Student: The target is an HMA domain-containing protein from Methylobacteriaceae, possibly just one domain of it. The site of interest is mostly helical.

Target sequence: MTVYKVKGMTCAGCARAIERAIRKQVTGNPAVEVDLEKGEVQVGNDADPQIVNFAIEGLGYQVEAVR

Starting nanobody: EVQLVESGGGLVQPGGSLTLSCAASGFIISDYSMAWYRQAPGKKRELVAGIARSGRAMYMDSVKGRFTISRDNAKNSVYLQMNSLRAEDTAVYYCATVFADKGTPDRDFEYLWGQGTLVTVSS

Folding the sequences together gives this model.
Amino acid sequence: MTVYKVKGMTCAGCARAIERAIRKQVTGNPAVEVDLEKGEVQVGNDADPQIVNFAIEGLGYQVEAVR
Amino acid sequence: EVQLVESGGGLVQPGGSLTLSCAASGFIISDYSMAWYRQAPGKKRELVAGIARSGRAMYMDSVKGRFTISRDNAKNSVYLQMNSLRAEDTAVYYCATVFADKGTPDRDFEYLWGQGTLVTVSS
Repeated sequence: MTVYKVKGMTCAGCARAIERAIRKQVTGNPAVEVDLEKGEVQVGNDADPQIVNFAIEGLGYQVEAVR
Repeated sequence: EVQLVESGGGLVQPGGSLTLSCAASGFIISDYSMAWYRQAPGKKRELVAGIARSGRAMYMDSVKGRFTISRDNAKNSVYLQMNSLRAEDTAVYYCATVFADKGTPDRDFEYLWGQGTLVTVSS
């Protein structure tokens, strides 16, 4: 799993929107897990990080780190 | 009224080039990430390229090195330069953005789409 540190993700609705955006833009039905307490989004390793970053940033959130 | 209008599509030979334009009205594109999608007959609409508010571009692997996305905030427009075109690039191309308040429940955001412009790559 690739971990994206996301600034501004503070509510359950935010988490659902981010998951939906990632699933719309990343093909292959990626694994997506959101941890609101840590401010992190985990996405399966086969998802292109550029596409995931674009999906999150397109909703107005900031990706601070990828590990 | 808020809309995106694509233009520049047409018939081109393999190996050829084409520039698509997307003019926005009713809103200022500088506040939005913008993207190009395409839909080939019988297929789902797929992301092709995106450009962030910062100007940072991203490309799907199938078009990397051949397509260039750019924006001109003064003209409120987004462009897709397509080079080295192939038959598999034949599709209707759509300009899009996320057009909703980011702080609302997950059903409140929508993608704003243009009506599309057809690109046909045929010998």

Tutor: Every structure here is predicted, and each effect on binding is a model's judgment of the interface, not a measurement. Mutations are always in the binder, and the residues they contact are the target's.

Student: What does p.Met34Gly/p.Asp106Ser/p.Phe109Ser/p.Tyr111Ala do?

Tutor: The starting nanobody has no reliable placement, so its contacts are unknown. The mutant is computed to be unfavorable. It cannot be placed either, leaving the result unexplained, and the start remains the incumbent.

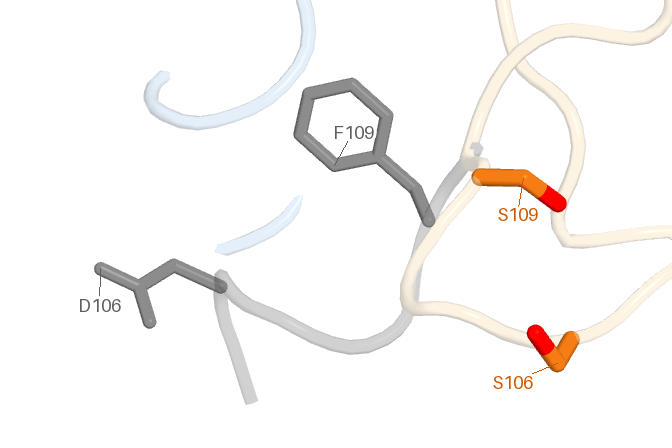
Overlay of p.Phe109Ser/p.Asp106Ser, with old side chains gray and new ones orange; target residues, otherwise blue, are too distant to appear. Only one of the repeated predictions is pictured each time, with dashes for its possible hydrogen bonds; the text follows the consensus of the predictions, so the two can differ.

Student: And p.Ala52Thr/p.Val98Met/p.Arg107Pro/p.Phe109Pro, again with no known contacts beforehand?

Tutor: It is far more likely to bind, by the model, and becomes the incumbent. Thr52 rests on target Phe54, and Met98 on Ala21, Lys24 and Gln25. Pro107 meets Gly13 and Ala17, while Pro109 meets Ala17, Arg20 and Ala21. Their backbones hydrogen-bond to Arg20 and Lys24, respectively. The prolines may stiffen CDR3 against the helix's small residues, though no mutation earns credit alone.

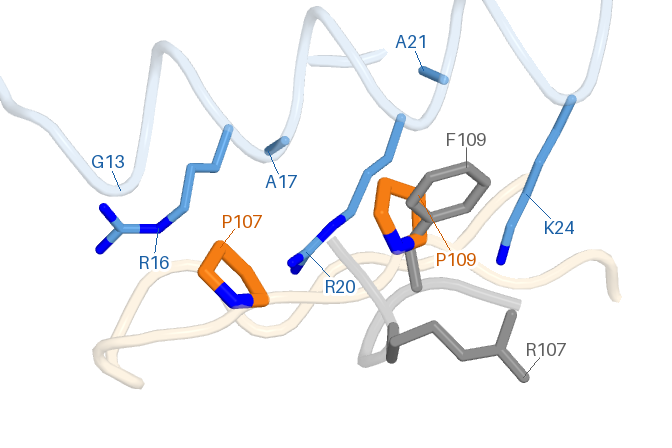
Overlay of p.Phe109Pro/p.Arg107Pro with target Ala17, Arg20 and Lys24.

Student: What about p.Ser33Ile/p.Met98Glu/p.Pro105Glu?

Tutor: Ser33 touches target Phe54, Met98 spans Ala21, Lys24 and Gln25, and Pro105 grazes Arg16. This is computed to be strongly unfavorable. Placement becomes uncertain, perhaps because glutamate puts charge where methionine packs.

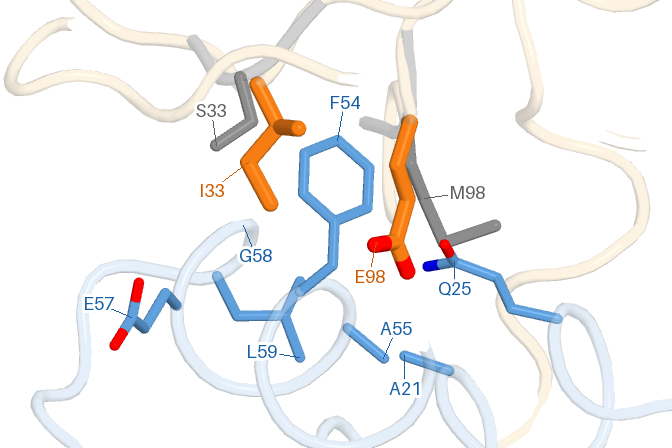
Overlay of p.Met98Glu/p.Ser33Ile with target Ala21, Gln25 and Phe54.

Student: How does p.Ser33Ala/p.Arg53Ser/p.Lys102Tyr/p.Pro107Trp fare?

Tutor: Ser33 meets target Phe54, and Arg53 brushes Glu57 and Gly60. Lys102 contacts Tyr61 and the Leu59 backbone, while Pro107 meets Gly13, Ala17 and Arg20. By the model, binding is much less likely. No dependable complex emerges; tryptophan may not fit the proline's place.

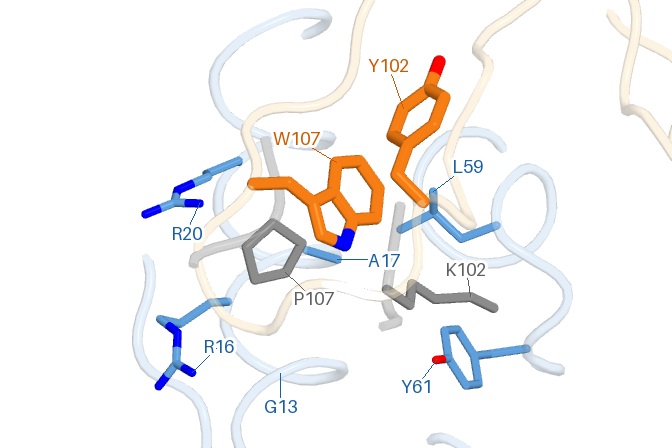
Mutations p.Pro107Trp/p.Lys102Tyr near target Gly13, Ala17 and Tyr61.

Student: And p.Thr52His/p.Arg53Lys/p.Tyr59Ser/p.Pro105Trp?

Tutor: Thr52 lies on target Phe54, Tyr59's backbone bonds to Gln50, and Arg53 and Pro105 make only glancing contacts. The set is computed to be very unfavorable. Docking is unresolved, possibly from added bulk at binder position 52 or 105.

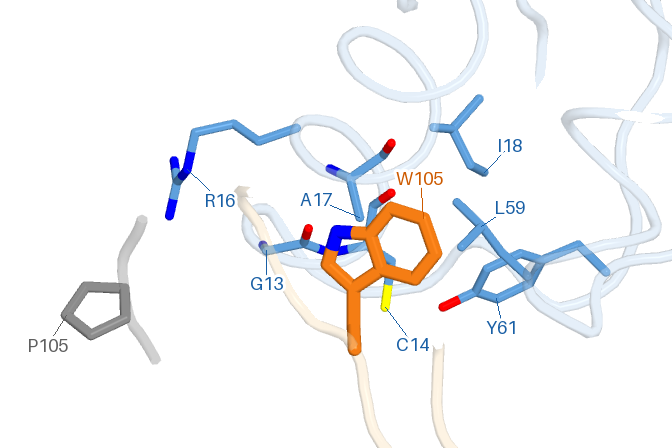
Overlay of p.Pro105Trp with target Gly13, Arg16 and Ala17.

Student: What of p.Thr52Ser/p.Tyr59Ser/p.Pro105Glu/p.Pro107Phe?

Tutor: The first three contact target Phe54, Gln50 and, faintly, Arg16; Pro107 meets Gly13, Ala17 and Arg20. The mutant is less likely to bind, by the model. Ser52 leaves Phe54, Ser59 only grazes Gln50, and Glu105 has no stable partner. Phe107 retains just the backbone bond to Arg20. Lost packing is a plausible cause.

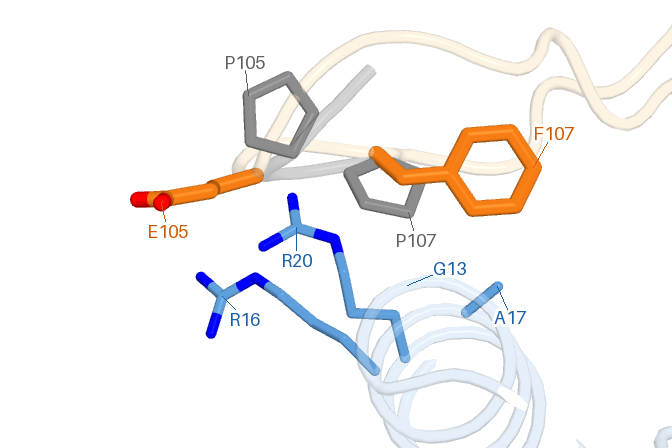
Mutations p.Pro107Phe/p.Pro105Glu beside target Gly13, Arg16 and Arg20.

Student: And p.Met34Tyr/p.Pro107Asp/p.Glu110Asp?

Tutor: Met34 skims target Phe54, Pro107 covers Gly13 and Ala17, and Glu110 forms a salt bridge with Lys24. The change is computed to be highly unfavorable. Placement is unreliable; the aspartates may sacrifice both proline's rigidity and glutamate's reach.

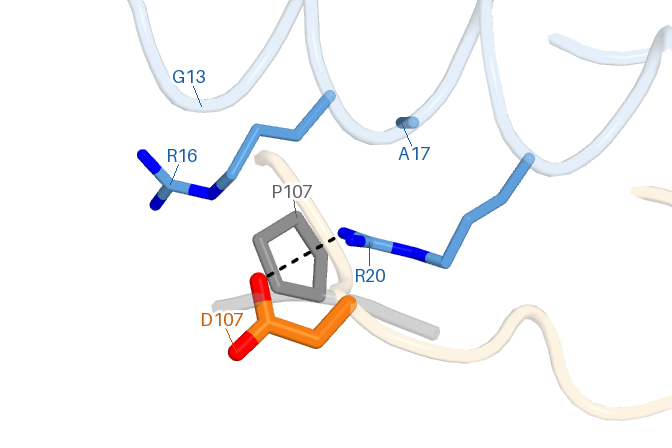
Mutation p.Pro107Asp with target Gly13, Ala17 and Arg20.

Student: What happens with p.Ala35Ile/p.Ser54Arg/p.Lys102Tyr?

Tutor: Ala35 touches target Phe54, binder Ser54 has no lasting contact, and Lys102 meets target Leu59 and Tyr61. This is computed to be favorable and becomes the incumbent. Ile35 stays on Phe54, perhaps covering the ring better with its larger hydrophobic side chain. Binder Arg54 stays free, and Tyr102 keeps the hydrogen bond to Leu59's backbone. Elsewhere, binder Asp108 gains packing against Arg20, while Met98 loses Ala21 and Pro107 loses Ala17.

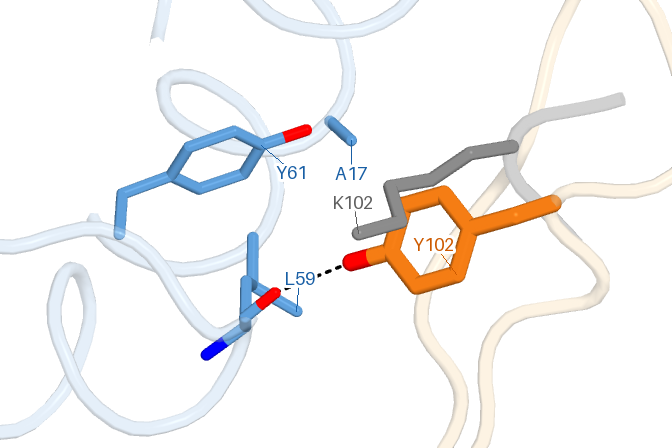
Mutation p.Lys102Tyr near target Ala17, Leu59 and Tyr61.

Student: And p.Ser33Thr/p.Thr52Arg/p.Asp108Asn/p.Tyr111Arg?

Tutor: Ser33 and Thr52 flank target Phe54, Asp108 touches Arg20 and pairs with Lys24, and Tyr111 bonds to Lys24's backbone. The model makes binding far less likely. No clear arrangement results; extra positive charge probably suits that basic patch poorly.

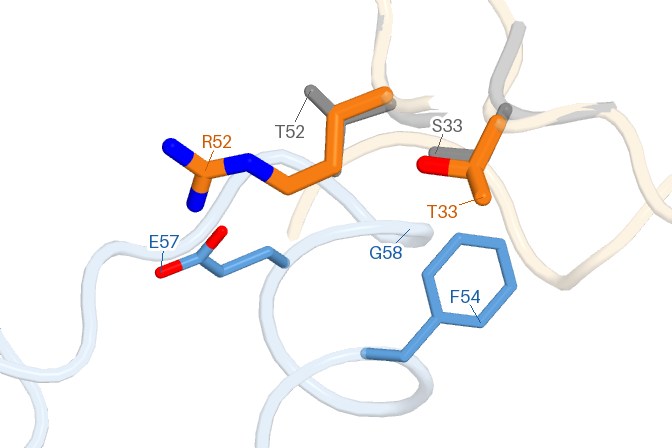
Overlay of p.Thr52Arg/p.Ser33Thr with target Phe54, Glu57 and Gly58.

Student: How about p.Ser33Lys/p.Ala57Thr/p.Met58Ala/p.Ala100Val?

Tutor: Ser33 and Met58 touch target Phe54, with Met58 also on Gln50; neither alanine has a steady partner. The mutant is more likely to bind, by the model, and takes over as incumbent. Lys33 lies against Phe54 and Gly58 and hydrogen-bonds to Gln25, suggesting that a long chain with a polar tip fits. Ala58 keeps methionine's partners, Thr57 brushes Gln50, and Val100 grazes Ala17 and Leu59. Contacts also shift elsewhere, bringing binder Asp61 near the like-charged target Asp48.

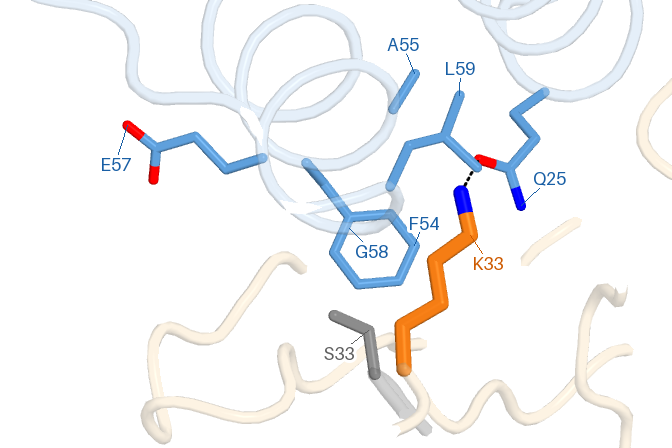
Mutation p.Ser33Lys among target Gln25, Phe54 and Gly58.

Student: And p.Ile35Val/p.Tyr59Glu/p.Asp106Tyr/p.Pro109Val?

Tutor: Ile35 meets target Phe54, Tyr59 bonds to Gln50, Asp106 pairs with Arg16 and Arg20, and Pro109 covers Ala17, Arg20 and Ala21. These are computed to be strongly unfavorable together. The complex becomes uncertain, plausibly because tyrosine cannot replace the salt bridges.

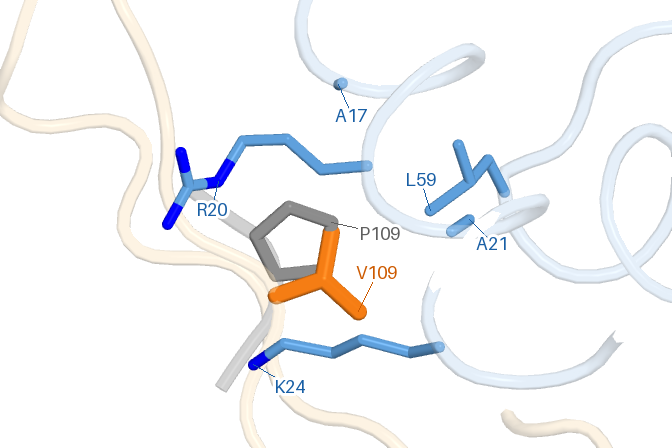
Mutation p.Pro109Val beside target Ala17, Arg20 and Ala21.

Student: What does p.Lys33Glu/p.Gly50Ser/p.Thr52Val/p.Asp108Met give?

Tutor: Lys33, Thr52 and, lightly, Gly50 surround target Phe54, while Asp108 pairs with Lys24. It is much less likely to bind, by the model. Docking is doubtful; methionine cannot form that ion pair, and glutamate may repel target Glu57.

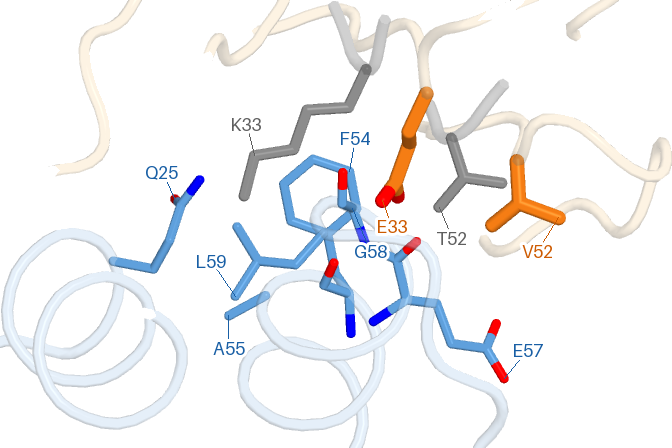
Mutations p.Lys33Glu/p.Thr52Val near target Gln25, Phe54 and Glu57.

Student: And p.Tyr102Met/p.Pro109Asn/p.Tyr111Arg?

Tutor: Tyr102 now touches target Ala17 and hydrogen-bonds to Tyr61, Pro109 sits by Ala21, and Tyr111 leans on Lys24. The trio is computed to be very unfavorable. No trustworthy placement remains, perhaps reflecting a lost hydroxyl, a looser loop or arginine facing lysine.

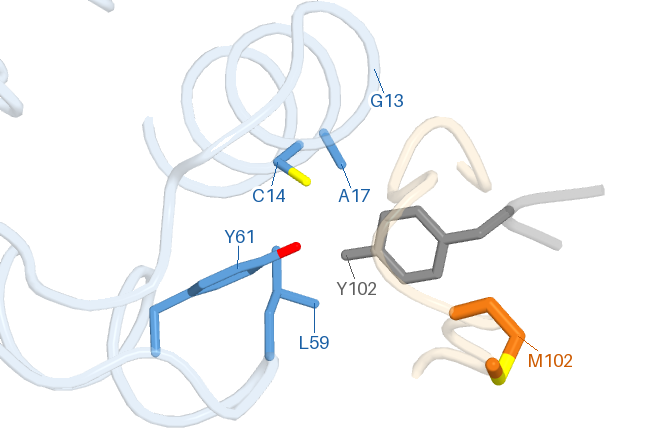
Overlay of p.Tyr102Met with target Ala17, Leu59 and Tyr61.

Student: What about p.Lys33Ser/p.Ile35Ala/p.Pro107Phe/p.Tyr111Asp?

Tutor: Lys33 reaches target Gln25 and shares Phe54 with Ile35, Pro107 meets Gly13 and Arg20, and Tyr111 meets Lys24. By the model, this is far less likely to bind. Ala35 retains Phe54, Phe107 moves to Ala17, and Asp111 gains a salt bridge with Lys24. That apparently cannot offset Ser33's faint contacts and the loss of binder Met98's packing and Tyr59's backbone bond.

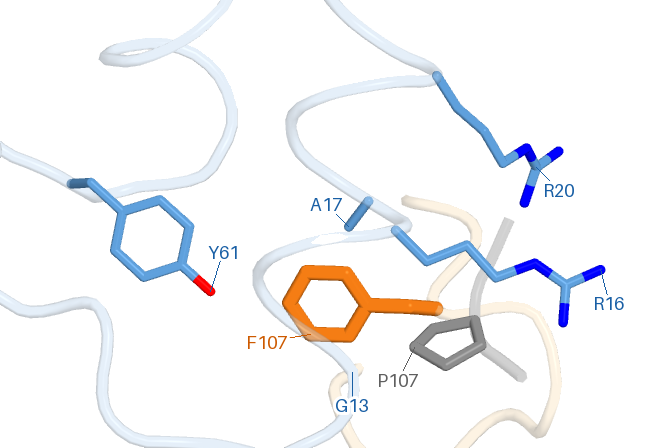
Mutation p.Pro107Phe with target Gly13, Ala17 and Arg20.

Student: And p.Gly50Met/p.Arg53Tyr/p.Arg56Ala/p.Val100Trp?

Tutor: Gly50 grazes target Phe54, Arg53 bonds to Gly58's backbone, Arg56 pairs with Glu57, and Val100 brushes Ala17 and Leu59. The mutant is computed to be highly unfavorable. Its position is unresolved; crowding and removal of the arginines may both contribute.

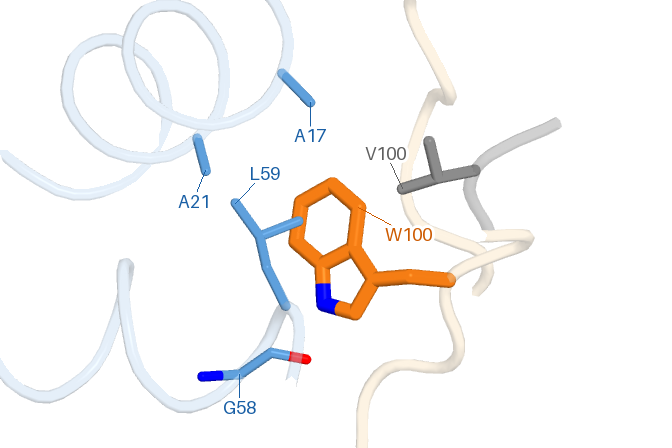
Mutation p.Val100Trp among target Ala17, Ala21 and Leu59.

Student: How does p.Lys33Ile/p.Ala58His/p.Asp108Trp compare?

Tutor: Lys33 bonds to target Gln25, Ala58 touches Gln50 and Phe54, and Asp108 pairs with Lys24. Binding is much less likely, by the model. There is no convincing complex, possibly because hydrophobic side chains replace two polar links.

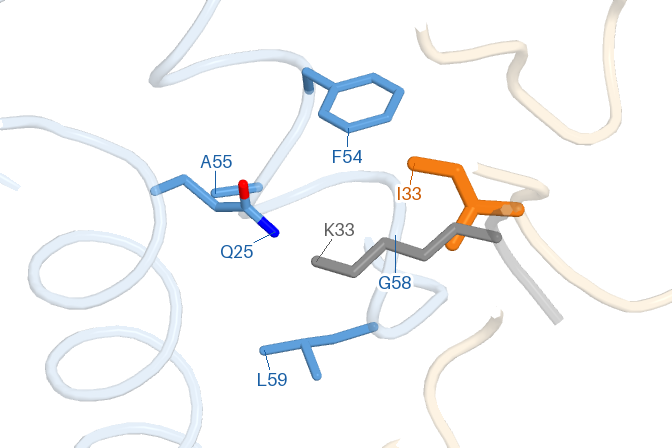
Mutation p.Lys33Ile near target Gln25, Phe54 and Gly58.

Student: And p.Thr52Ala/p.Arg56Tyr/p.Val100Leu/p.Pro105Ala?

Tutor: Thr52 touches target Phe54 and Glu57, Arg56 pairs with Glu57, Val100 skims Ala17 and Leu59, and Pro105's backbone bonds to Arg16. This is computed to be strongly unfavorable. Both alanines preserve the old contacts, Tyr56 shifts to target Asn53 and Phe54, and Leu100 settles on Ala17. The likely costs are the missing salt bridge and binder Tyr102's separation from Ala17 and Tyr61.

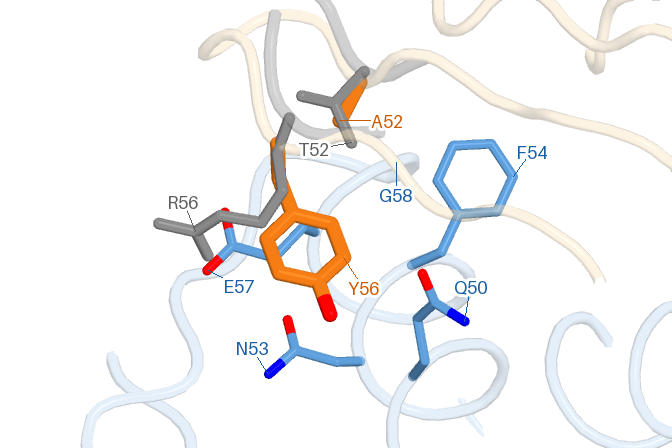
Mutations p.Thr52Ala/p.Arg56Tyr beside target Asn53, Phe54 and Glu57.

Student: What of p.Tyr59Phe/p.Met98Asn/p.Val100Phe/p.Pro109Val?

Tutor: Tyr59 bonds to target Gln50, Val100 brushes Ala17 and Leu59, and Met98 and Pro109 both engage Ala21 and Lys24. The model finds this far less likely to bind. Placement is uncertain; CDR3 may no longer match the helix.

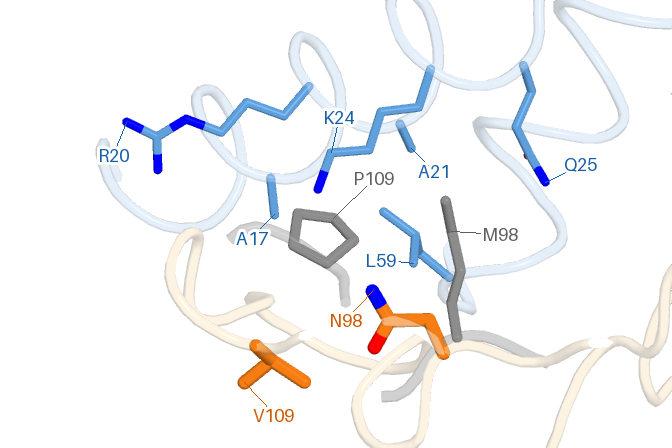
Overlay of p.Pro109Val/p.Met98Asn with target Ala21, Lys24 and Gln25.

Student: And p.Gly50Tyr/p.Arg56Ser/p.Tyr59Asn/p.Met98Leu?

Tutor: Gly50 skims target Phe54, Arg56 pairs with Glu57, Tyr59 bonds to Gln50, and Met98 spans Ala21, Lys24 and Gln25. The combination is computed to be very unfavorable. It lacks a reliable fit, perhaps because tyrosine crowds Phe54 and serine forfeits the salt bridge.

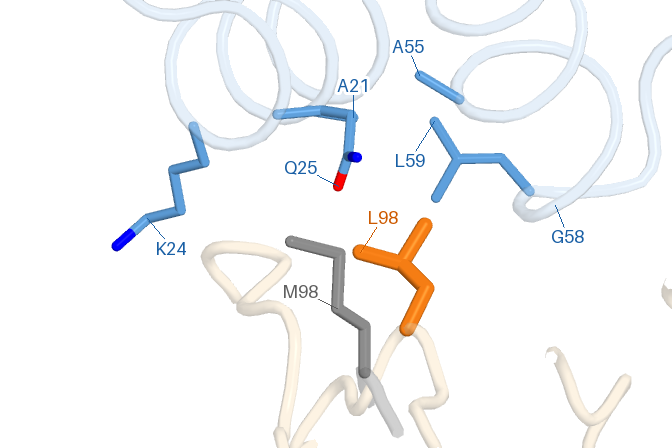
Mutation p.Met98Leu near target Ala21, Lys24 and Gln25.

Student: Which design is best overall?

Tutor: The incumbent, carrying p.Ser33Lys/p.Ala35Ile/p.Ala52Thr/p.Ser54Arg/p.Ala57Thr/p.Met58Ala/p.Val98Met/p.Ala100Val/p.Lys102Tyr/p.Arg107Pro/p.Phe109Pro. By the model, it is far more likely to bind than the start, and its interface is confidently predicted.

Its sequence: EVQLVESGGGLVQPGGSLTLSCAASGFIISDYKMIWYRQAPGKKRELVAGITRRGRTAYMDSVKGRFTISRDNAKNSVYLQMNSLRAEDTAVYYCATMFVDYGTPDPDPEYLWGQGTLVTVSS

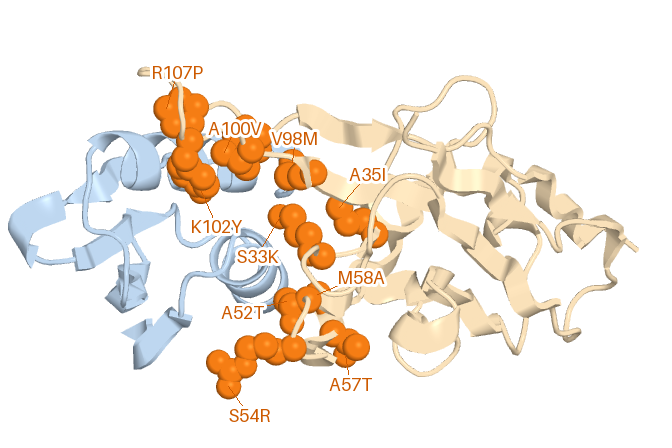
The final complex, with the target pale blue, the binder pale orange and side chains differing from the start as orange spheres.

Student: So what does this target want from a binder?

Tutor: The predictions favor surrounding target Phe54 with nonpolar surface from binder Lys33, Ile35, Leu47, Thr52 and Ala58, with the lysine's tip reaching target Gln25. Along the target helix bearing Ala17 and Ala21, they favor compact, rigid Pro107 and Pro109 beside a flexible Met98, plus Tyr102 bonding to target Tyr61. They also favor complementary charges: binder Asp106 and Asp108 against target Arg16, Arg20 and Lys24, and binder Arg56 against target Glu57.

They disfavor replacing those prolines, removing those charges, or adding bulk at binder positions 50, 52 and 100. Because the mutations always come in groups, each single-position preference remains an inference.